# Variants of an antibody Fv against an anti-sigma factor antagonist

A serine at the start of a helix, just beyond a loop aspartate, marks the site examined here on an anti-sigma factor antagonist from Micromonosporaceae. The surrounding surface is largely helical and mixes hydrophobic and polar side chains.

Target sequence: MTLSITTSTLANGAIEVSPRGEIDVENAYEIREAVGAQLADASPVRIELNMQHVTFIDSVGISALVAAFQLAGVSGVKLVVTRPSRFAHRQLWVTGLLGLFGNPQPHEEAVTTA

Starting antibody Fv: VH: QVQLQESGPGLVKPSETLSLTCTVSGFSDDEINIHWVRQAPGKGLEWLGVILSPGLTVYNTPFTSRLTISVDTSKNQFSLKLSSVTAADTAVYYCARDEEGGLDHWGQGTLVTVSS VL: EIVLTQSPDFQSVTPKEKVTITCRASQSIRKNLHWYQQKPDQSPKLLIKHASTLQSGIPSRFSGSGSGTDFTLTINSLEAEDAATYYCQQNYNLPLTFGQGTKLEIK

This is the structural model for those sequences.
Amino acid sequence: MTLSITTSTLANGAIEVSPRGEIDVENAYEIREAVGAQLADASPVRIELNMQHVTFIDSVGISALVAAFQLAGVSGVKLVVTRPSRFAHRQLWVTGLLGLFGNPQPHEEAVTTA
Amino acid sequence: QVQLQESGPGLVKPSETLSLTCTVSGFSDDEINIHWVRQAPGKGLEWLGVILSPGLTVYNTPFTSRLTISVDTSKNQFSLKLSSVTAADTAVYYCARDEEGGLDHWGQGTLVTVSS
Amino acid sequence: EIVLTQSPDFQSVTPKEKVTITCRASQSIRKNLHWYQQKPDQSPKLLIKHASTLQSGIPSRFSGSGSGTDFTLTINSLEAEDAATYYCQQNYNLPLTFGQGTKLEIK
Repeated sequence: MTLSITTSTLANGAIEVSPRGEIDVENAYEIREAVGAQLADASPVRIELNMQHVTFIDSVGISALVAAFQLAGVSGVKLVVTRPSRFAHRQLWVTGLLGLFGNPQPHEEAVTTA
Repeated sequence: QVQLQESGPGLVKPSETLSLTCTVSGFSDDEINIHWVRQAPGKGLEWLGVILSPGLTVYNTPFTSRLTISVDTSKNQFSLKLSSVTAADTAVYYCARDEEGGLDHWGQGTLVTVSS
Repeated sequence: EIVLTQSPDFQSVTPKEKVTITCRASQSIRKNLHWYQQKPDQSPKLLIKHASTLQSGIPSRFSGSGSGTDFTLTINSLEAEDAATYYCQQNYNLPLTFGQGTKLEIK
């Protein structure tokens, strides 16, 4: 299994969708489906796509993120990316899509909090 | 079953704007990524850009200041506009559909000549 | 930008021969590599997706292999109708890029 997706409700009422692993042609559709399920079930005001555990994403994966963003938008729901891995952030940066997804900052794996 | 057809004027004067339309049929409305690719006479294929949704495009770097790709979803029509053209923009222009990262359906192409 | 370099640029071949065309990527692109055939005055036609997946309607004499940086398109027992220009293309990221092309001519 190269991709798993978990979903949770955040304290602020947003729905967090958290893919883990590699997003490619074999599984990219799962991103859109996971977002769609939340839109149908919860009618959230906002969806946060937490990409801290995404280790790979190609052009097919990028297209799936945009499709999920558009699907949420049809329902009046904002979708942003949060905490992208360095790789995911780079892919969003080279495509010019950081602004679309809320200008997220890259997640640092070894961040130490006091 | 998916069909794409490019159309537009075949001759454009230097410094003017090249404007093309791609009409697409035989597809579901869900996820249609339309790419534009051109080919100068006797040369290879050059990717221009893709529209990922209304108002969301990714352009090849040399074209970011001159290229606009858009869609009229009510007509299933995709448009390409390239401003400030020169003779170097003379090419056959294709629209193509992306499936799984490969361009599996192409229009027939339309030649645009930039000449005085 | 990911550069794809094809070899050879041109090859003149006799029918029934085995033909091999290579595409080298400037960085690893895993299996995100596709092959196209373009006959004179025609649109490109997708032959192979993801390095090795033969598309529906494409003759079984065509095959693809490779991953990472080195990829090969093979035509087993060339036919006259295979005279065309062949291109590789990557989708590891956007922007998409194509190789410069390999022209096959029948002798």

All structures are computed, and each effect on binding is judged from a model's assessment of the predicted interface, not measured. Binder residues are labelled HC (heavy chain) or LC (light chain) and numbered sequentially along each chain; unlabelled residues belong to the target. Each step makes one swap in the running best and is compared with it.

## 1. HC L52F

HC L52F, in CDR-H2, is expected to enhance affinity and is carried forward. The leucine rests on V66, whereas phenylalanine covers both V66 and S63 and adds a backbone hydrogen bond to Q70. The broader ring probably fits this helical face more fully.

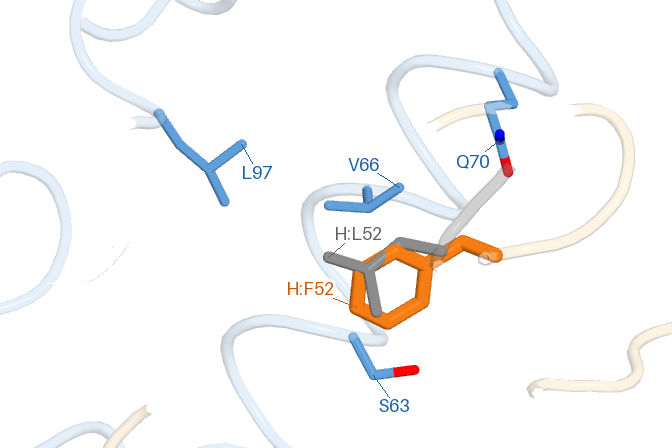
HC L52F, with the old side chain gray, the new one orange, and target residues S63, V66, Q70 and L97 blue. In every panel, a dashed line is a polar contact in that particular model; the discussion ignores those that don't recur across predictions.

## 2. HC E31F

In CDR-H1, HC E31F is predicted to diminish binding sharply and is dropped. The glutamate forms a salt bridge with R32. Phenylalanine replaces that charge with aromatic bulk, but the variant cannot be placed reliably on the target, so the cause remains open.

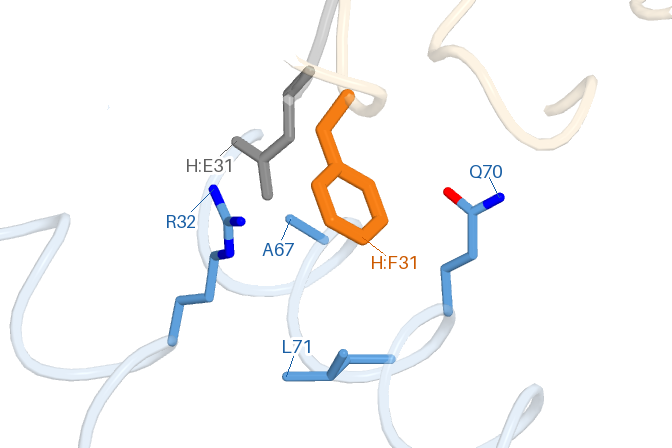
HC E31F with target residues R32, A67, Q70 and L71.

## 3. HC P54G

A large boost in binding is predicted for HC P54G, in CDR-H2, which joins the running best. Proline lies against Q70, while glycine makes a backbone hydrogen bond to it. Removing the ring frees a backbone amide and loosens the loop, which may allow a better approach.

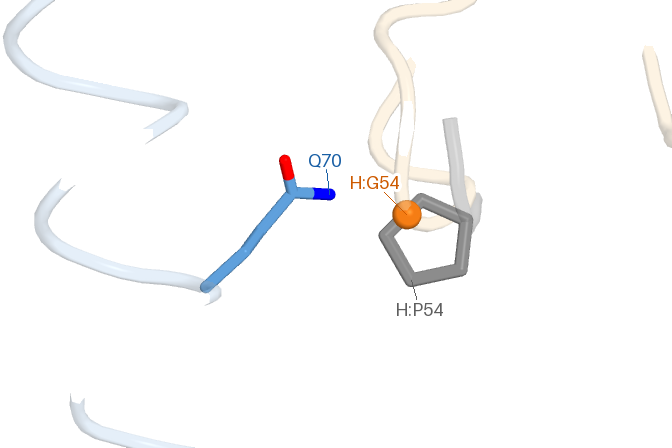
HC P54G beside target residue Q70.

## 4. HC N33V

The CDR-H1 swap HC N33V is expected to reduce affinity greatly and is set aside. Asparagine hydrogen-bonds to S63, which valine only grazes. Also lost are the HC G54 bond to Q70 and the packing of HC E31 on R32 and LC N93 on V94, suggesting that the branched side chain unsettles the wider interface.

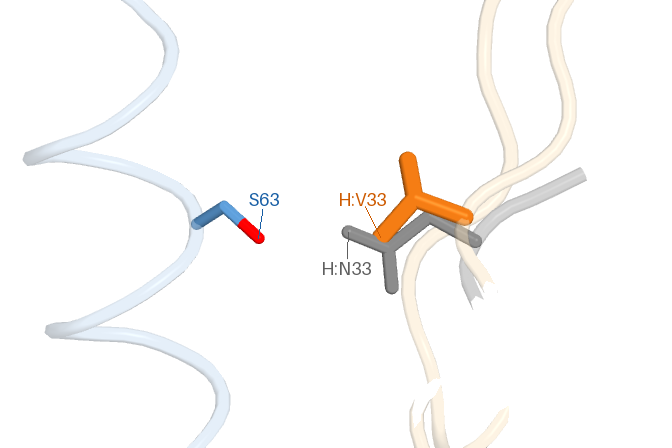
HC N33V beside target residue S63.

## 5. LC L94I

With LC L94I, in CDR-L3, predicted binding diminishes steeply, so leucine stays. Leucine touches S59 and T95, but isoleucine reaches only S59. Neighbouring LC N93 trades its contact with V94 for a hydrogen bond to Q91. Since the two side chains are isomers, shape appears to matter here beyond hydrophobicity.

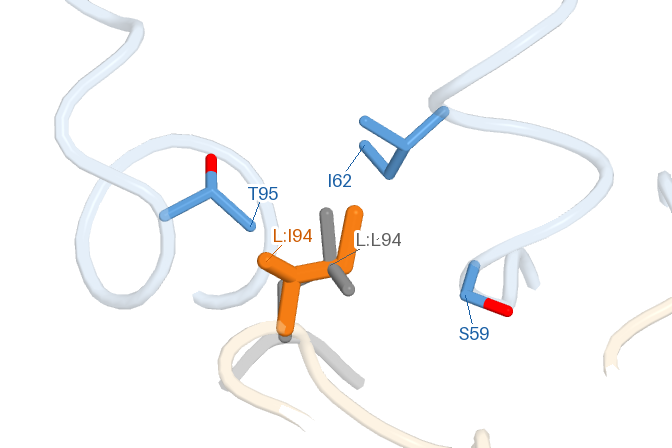
LC L94I with target residues S59, I62 and T95.

## 6. LC Y92T

LC Y92T, also in CDR-L3, is expected to reduce affinity and is not kept. Tyrosine lies against F56 and F87 and has a backbone hydrogen bond to Q91. Threonine retains only F56, probably being too short to span both rings. LC N93 again shifts from V94 to Q91.

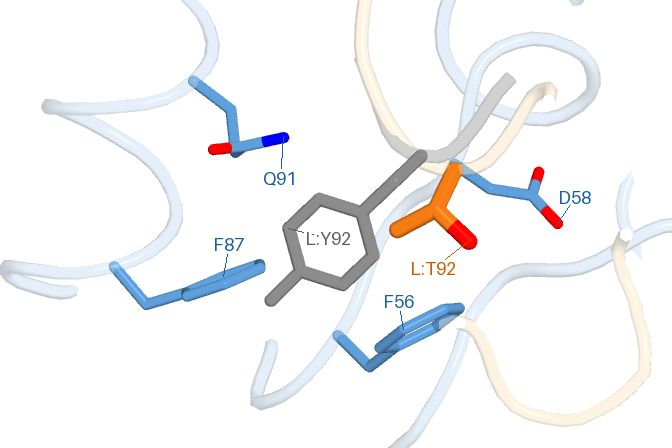
LC Y92T with target residues F56, D58, F87 and Q91.

## 7. HC E100K

Reversing a CDR-H3 charge with HC E100K is predicted to diminish binding strongly, and glutamate remains. Both side chains contact V25, although the variant loses the HC G54 bond to Q70. Positive charge may be unwelcome beside the target's acidic loops, but the local contacts do not explain the loss.

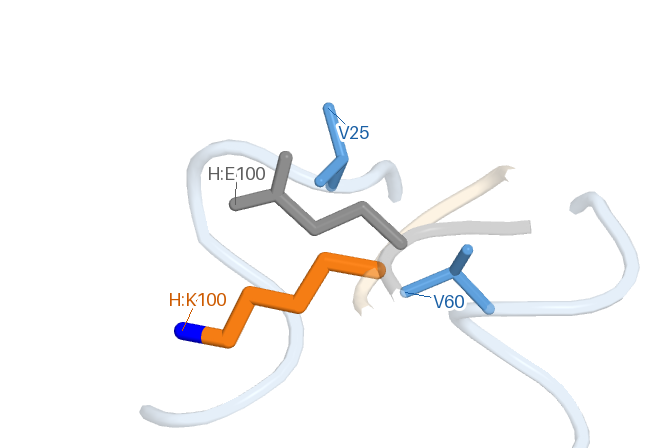
HC E100K with target residues V25 and V60.

## 8. HC E31F

HC E31F, now made alongside HC G54, is expected to reduce affinity severely and is again discarded. Phenylalanine settles against R32 and A67, but the salt bridge disappears, as does the HC G54 bond to Q70. Accommodating the ring may displace the adjacent loop.

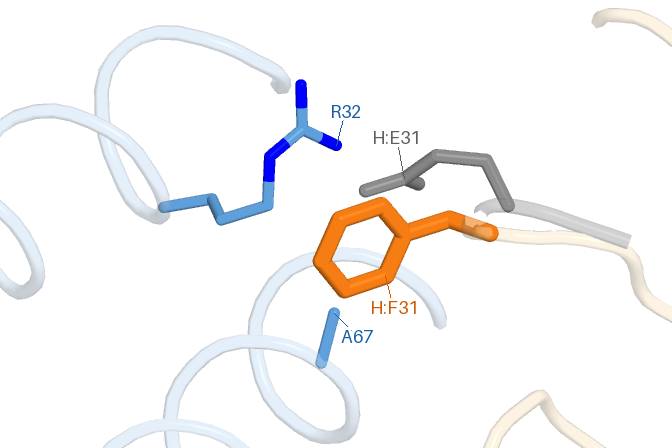
HC E31F with target residues R32 and A67.

## 9. LC P95Q

The CDR-L3 swap LC P95Q is predicted to boost binding and enters the running best. Proline scarcely reaches V94, whereas glutamine packs against it, and HC L56 gains contact with F69 and Q70. The added packing seems to outweigh a lost hydrogen bond from HC N33 to S63, so that bond alone is unlikely to explain step 4.

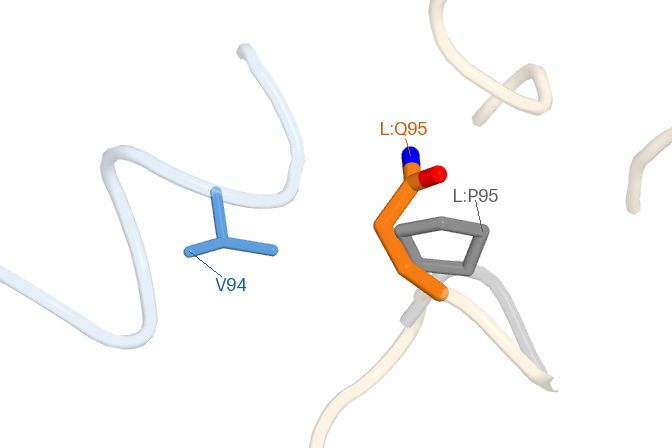
LC P95Q beside target residue V94.

## 10. HC S53I

Predicted affinity is essentially unchanged by HC S53I, in CDR-H2, and serine is retained. Serine only brushes Q70, and isoleucine finds no lasting contact with the target. This side chain appears to contribute little to the interface.

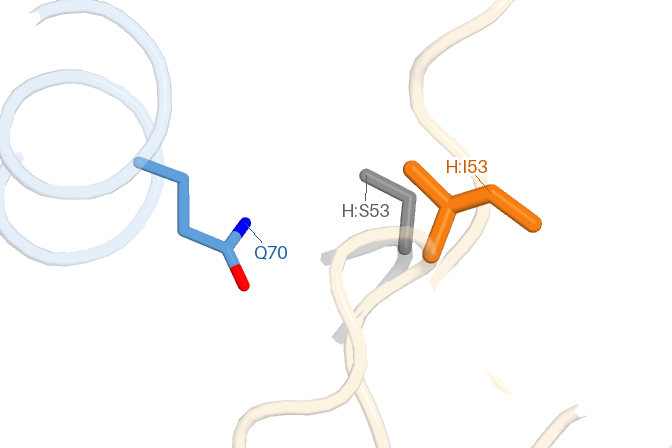
HC S53I beside target residue Q70.

## 11. HC E31L

HC E31L is expected to leave affinity about level and is not adopted. Leucine gives up the salt bridge and hardly touches R32. The charge pair thus seems dispensable in this background, and the penalty for phenylalanine more plausibly reflects its bulk or shape.

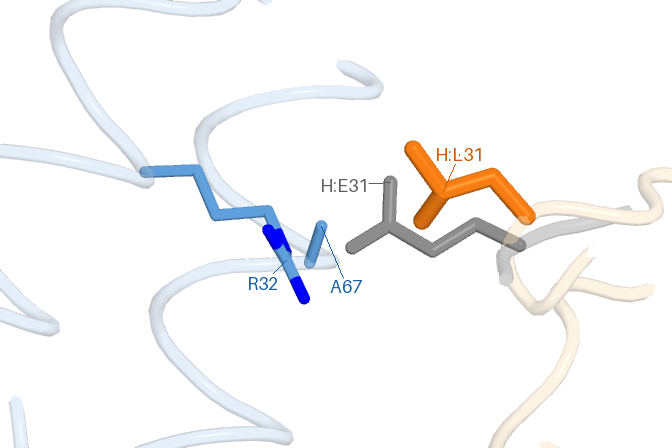
HC E31L with target residues R32 and A67.

## 12. HC F52H

Little change in binding is predicted for HC F52H, so phenylalanine stays. Histidine preserves the packing on S63 and V66 and adds a hydrogen bond to S63, while the backbone bond to Q70 passes from HC G54 to HC L56. Either flat ring apparently suits this surface.

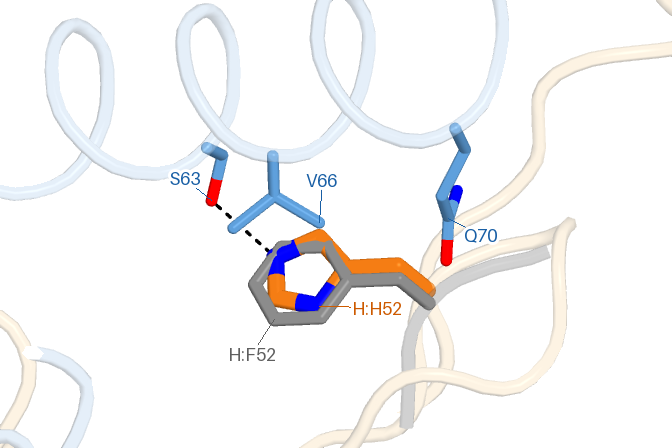
HC F52H with target residues S63, V66 and Q70.

## 13. HC V58Q

HC V58Q, in CDR-H2, is expected to reduce affinity substantially and is rejected. Valine sits against T95 and L97, while glutamine keeps only L97. LC Q95 also loses V94, and the Q70 bond moves from HC G54 to HC L56. A long polar side chain probably fits this patch less well than a compact hydrophobic one.

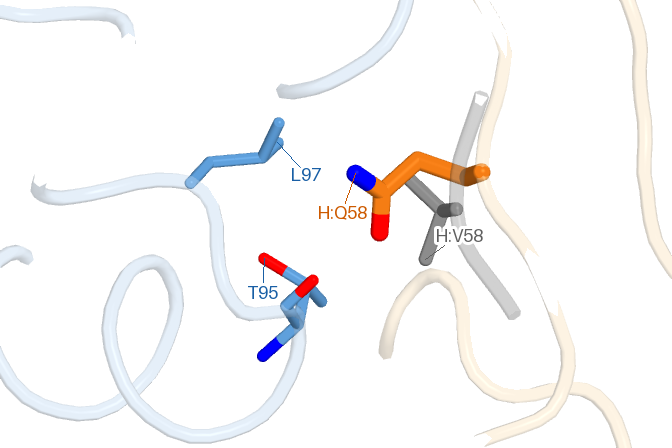
HC V58Q with target residues T95 and L97.

## 14. LC Y92F

Removing a hydroxyl through LC Y92F has no appreciable effect on predicted binding, and the running best stands. Phenylalanine preserves the contacts with F56 and F87 and the backbone bond to Q91, which points to the ring as the useful part of tyrosine.

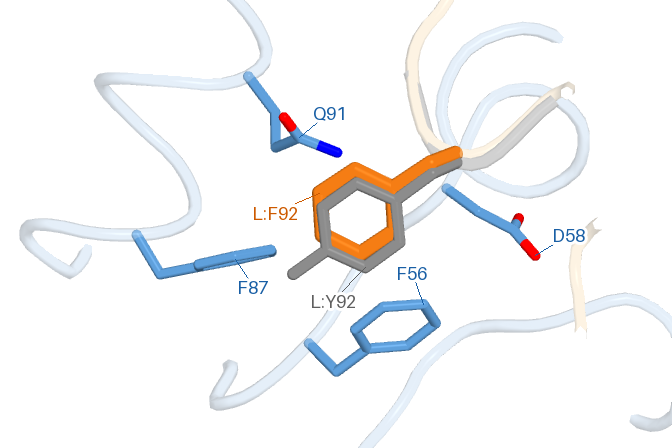
LC Y92F with target residues F56, D58, F87 and Q91.

## 15. LC N91L

A large reduction in affinity is expected from LC N91L, in CDR-L3, so asparagine is kept. It hydrogen-bonds to S59 through both backbone and side chain, whereas leucine offers only a backbone bond and packing. LC N32 and LC Y92 gain contacts around D58 and S59, but HC L56 loses F69 and Q70, and HC V58 loses T95. The polar network may help position both chains.

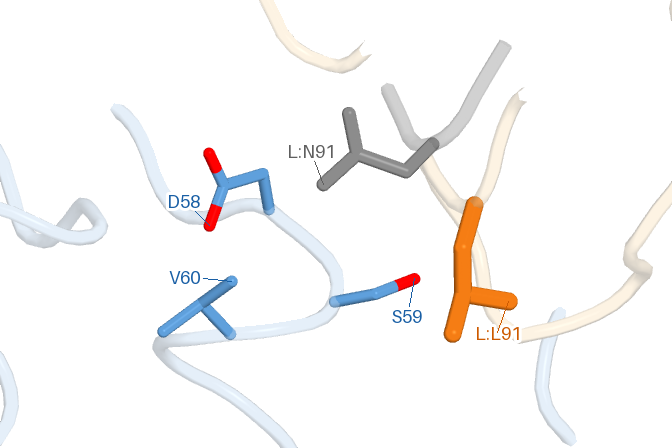
LC N91L with target residues D58, S59 and V60.

## 16. LC Y92L

LC Y92L is predicted to diminish binding and is left behind. Leucine keeps F56 and the Q91 bond and adds a backbone bond with S59, yet misses F87, as threonine does. LC N32 also trades its hydrogen bond to D58 for packing, and LC N93 loses V94. An aliphatic side chain seems an incomplete substitute for the ring.

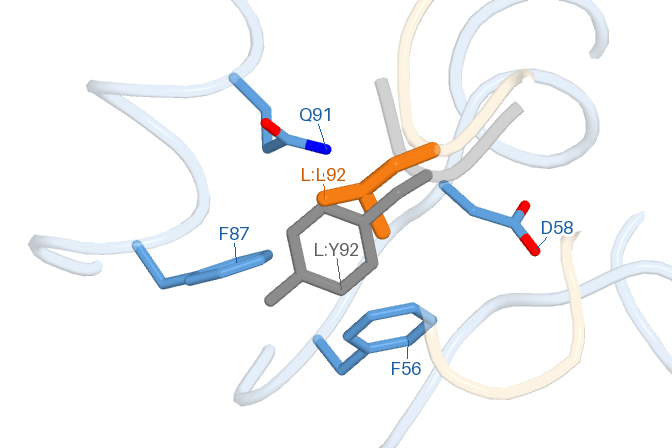
LC Y92L with target residues F56, D58, F87 and Q91.

## 17. LC N32R

In CDR-L1, LC N32R is expected to reduce affinity markedly and is not retained. Asparagine hydrogen-bonds to D58. Arginine could in principle pair with that aspartate and may simply be too long, but its modelled placement is too uncertain to establish a cause.

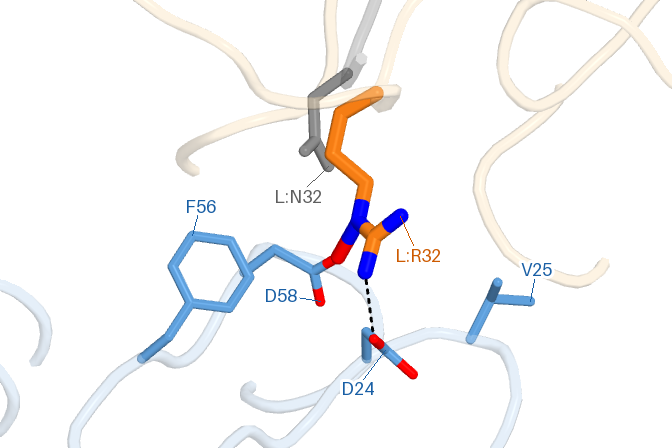
LC N32R with target residues D24, V25, F56 and D58.

## What the target asks of a binder

The best design overall combines HC L52F, HC P54G and LC P95Q, and is predicted to bind far better than the start.

Final sequence: VH: QVQLQESGPGLVKPSETLSLTCTVSGFSDDEINIHWVRQAPGKGLEWLGVIFSGGLTVYNTPFTSRLTISVDTSKNQFSLKLSSVTAADTAVYYCARDEEGGLDHWGQGTLVTVSS VL: EIVLTQSPDFQSVTPKEKVTITCRASQSIRKNLHWYQQKPDQSPKLLIKHASTLQSGIPSRFSGSGSGTDFTLTINSLEAEDAATYYCQQNYNLQLTFGQGTKLEIK

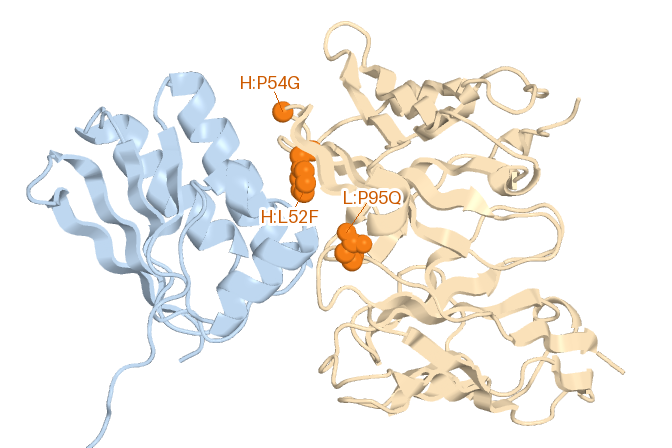
The final complex, with the target pale blue, the binder pale orange and the side chains that differ from the start as orange spheres.

On the light chain, the predictions favor small hydrogen-bonding side chains around D58 and S59, supplied by LC N32 and LC N91. They also favor an aromatic ring at LC 92 spanning F56 and F87, leucine at LC 94 reaching T95, and glutamine over proline at LC 95 against V94.

On the heavy chain, they favor a flat ring at HC 52 over S63 and V66, glycine at HC 54 beside Q70, and compact valine at HC 58 against T95 and L97. Asparagine is preferred at HC 33 and glutamate at HC 100. HC L56 provides broad hydrophobic contact, though no swap tests it, while HC 31 tolerates leucine and HC 53 isoleucine.

The predictions argue against phenylalanine at HC 31, lysine at HC 100, arginine at LC 32, glutamine at HC 58, and loss of the ring at LC 92. They likewise disfavor hydrophobic replacements for HC N33 and LC N91, and even the small change of branching from leucine to isoleucine at LC 94.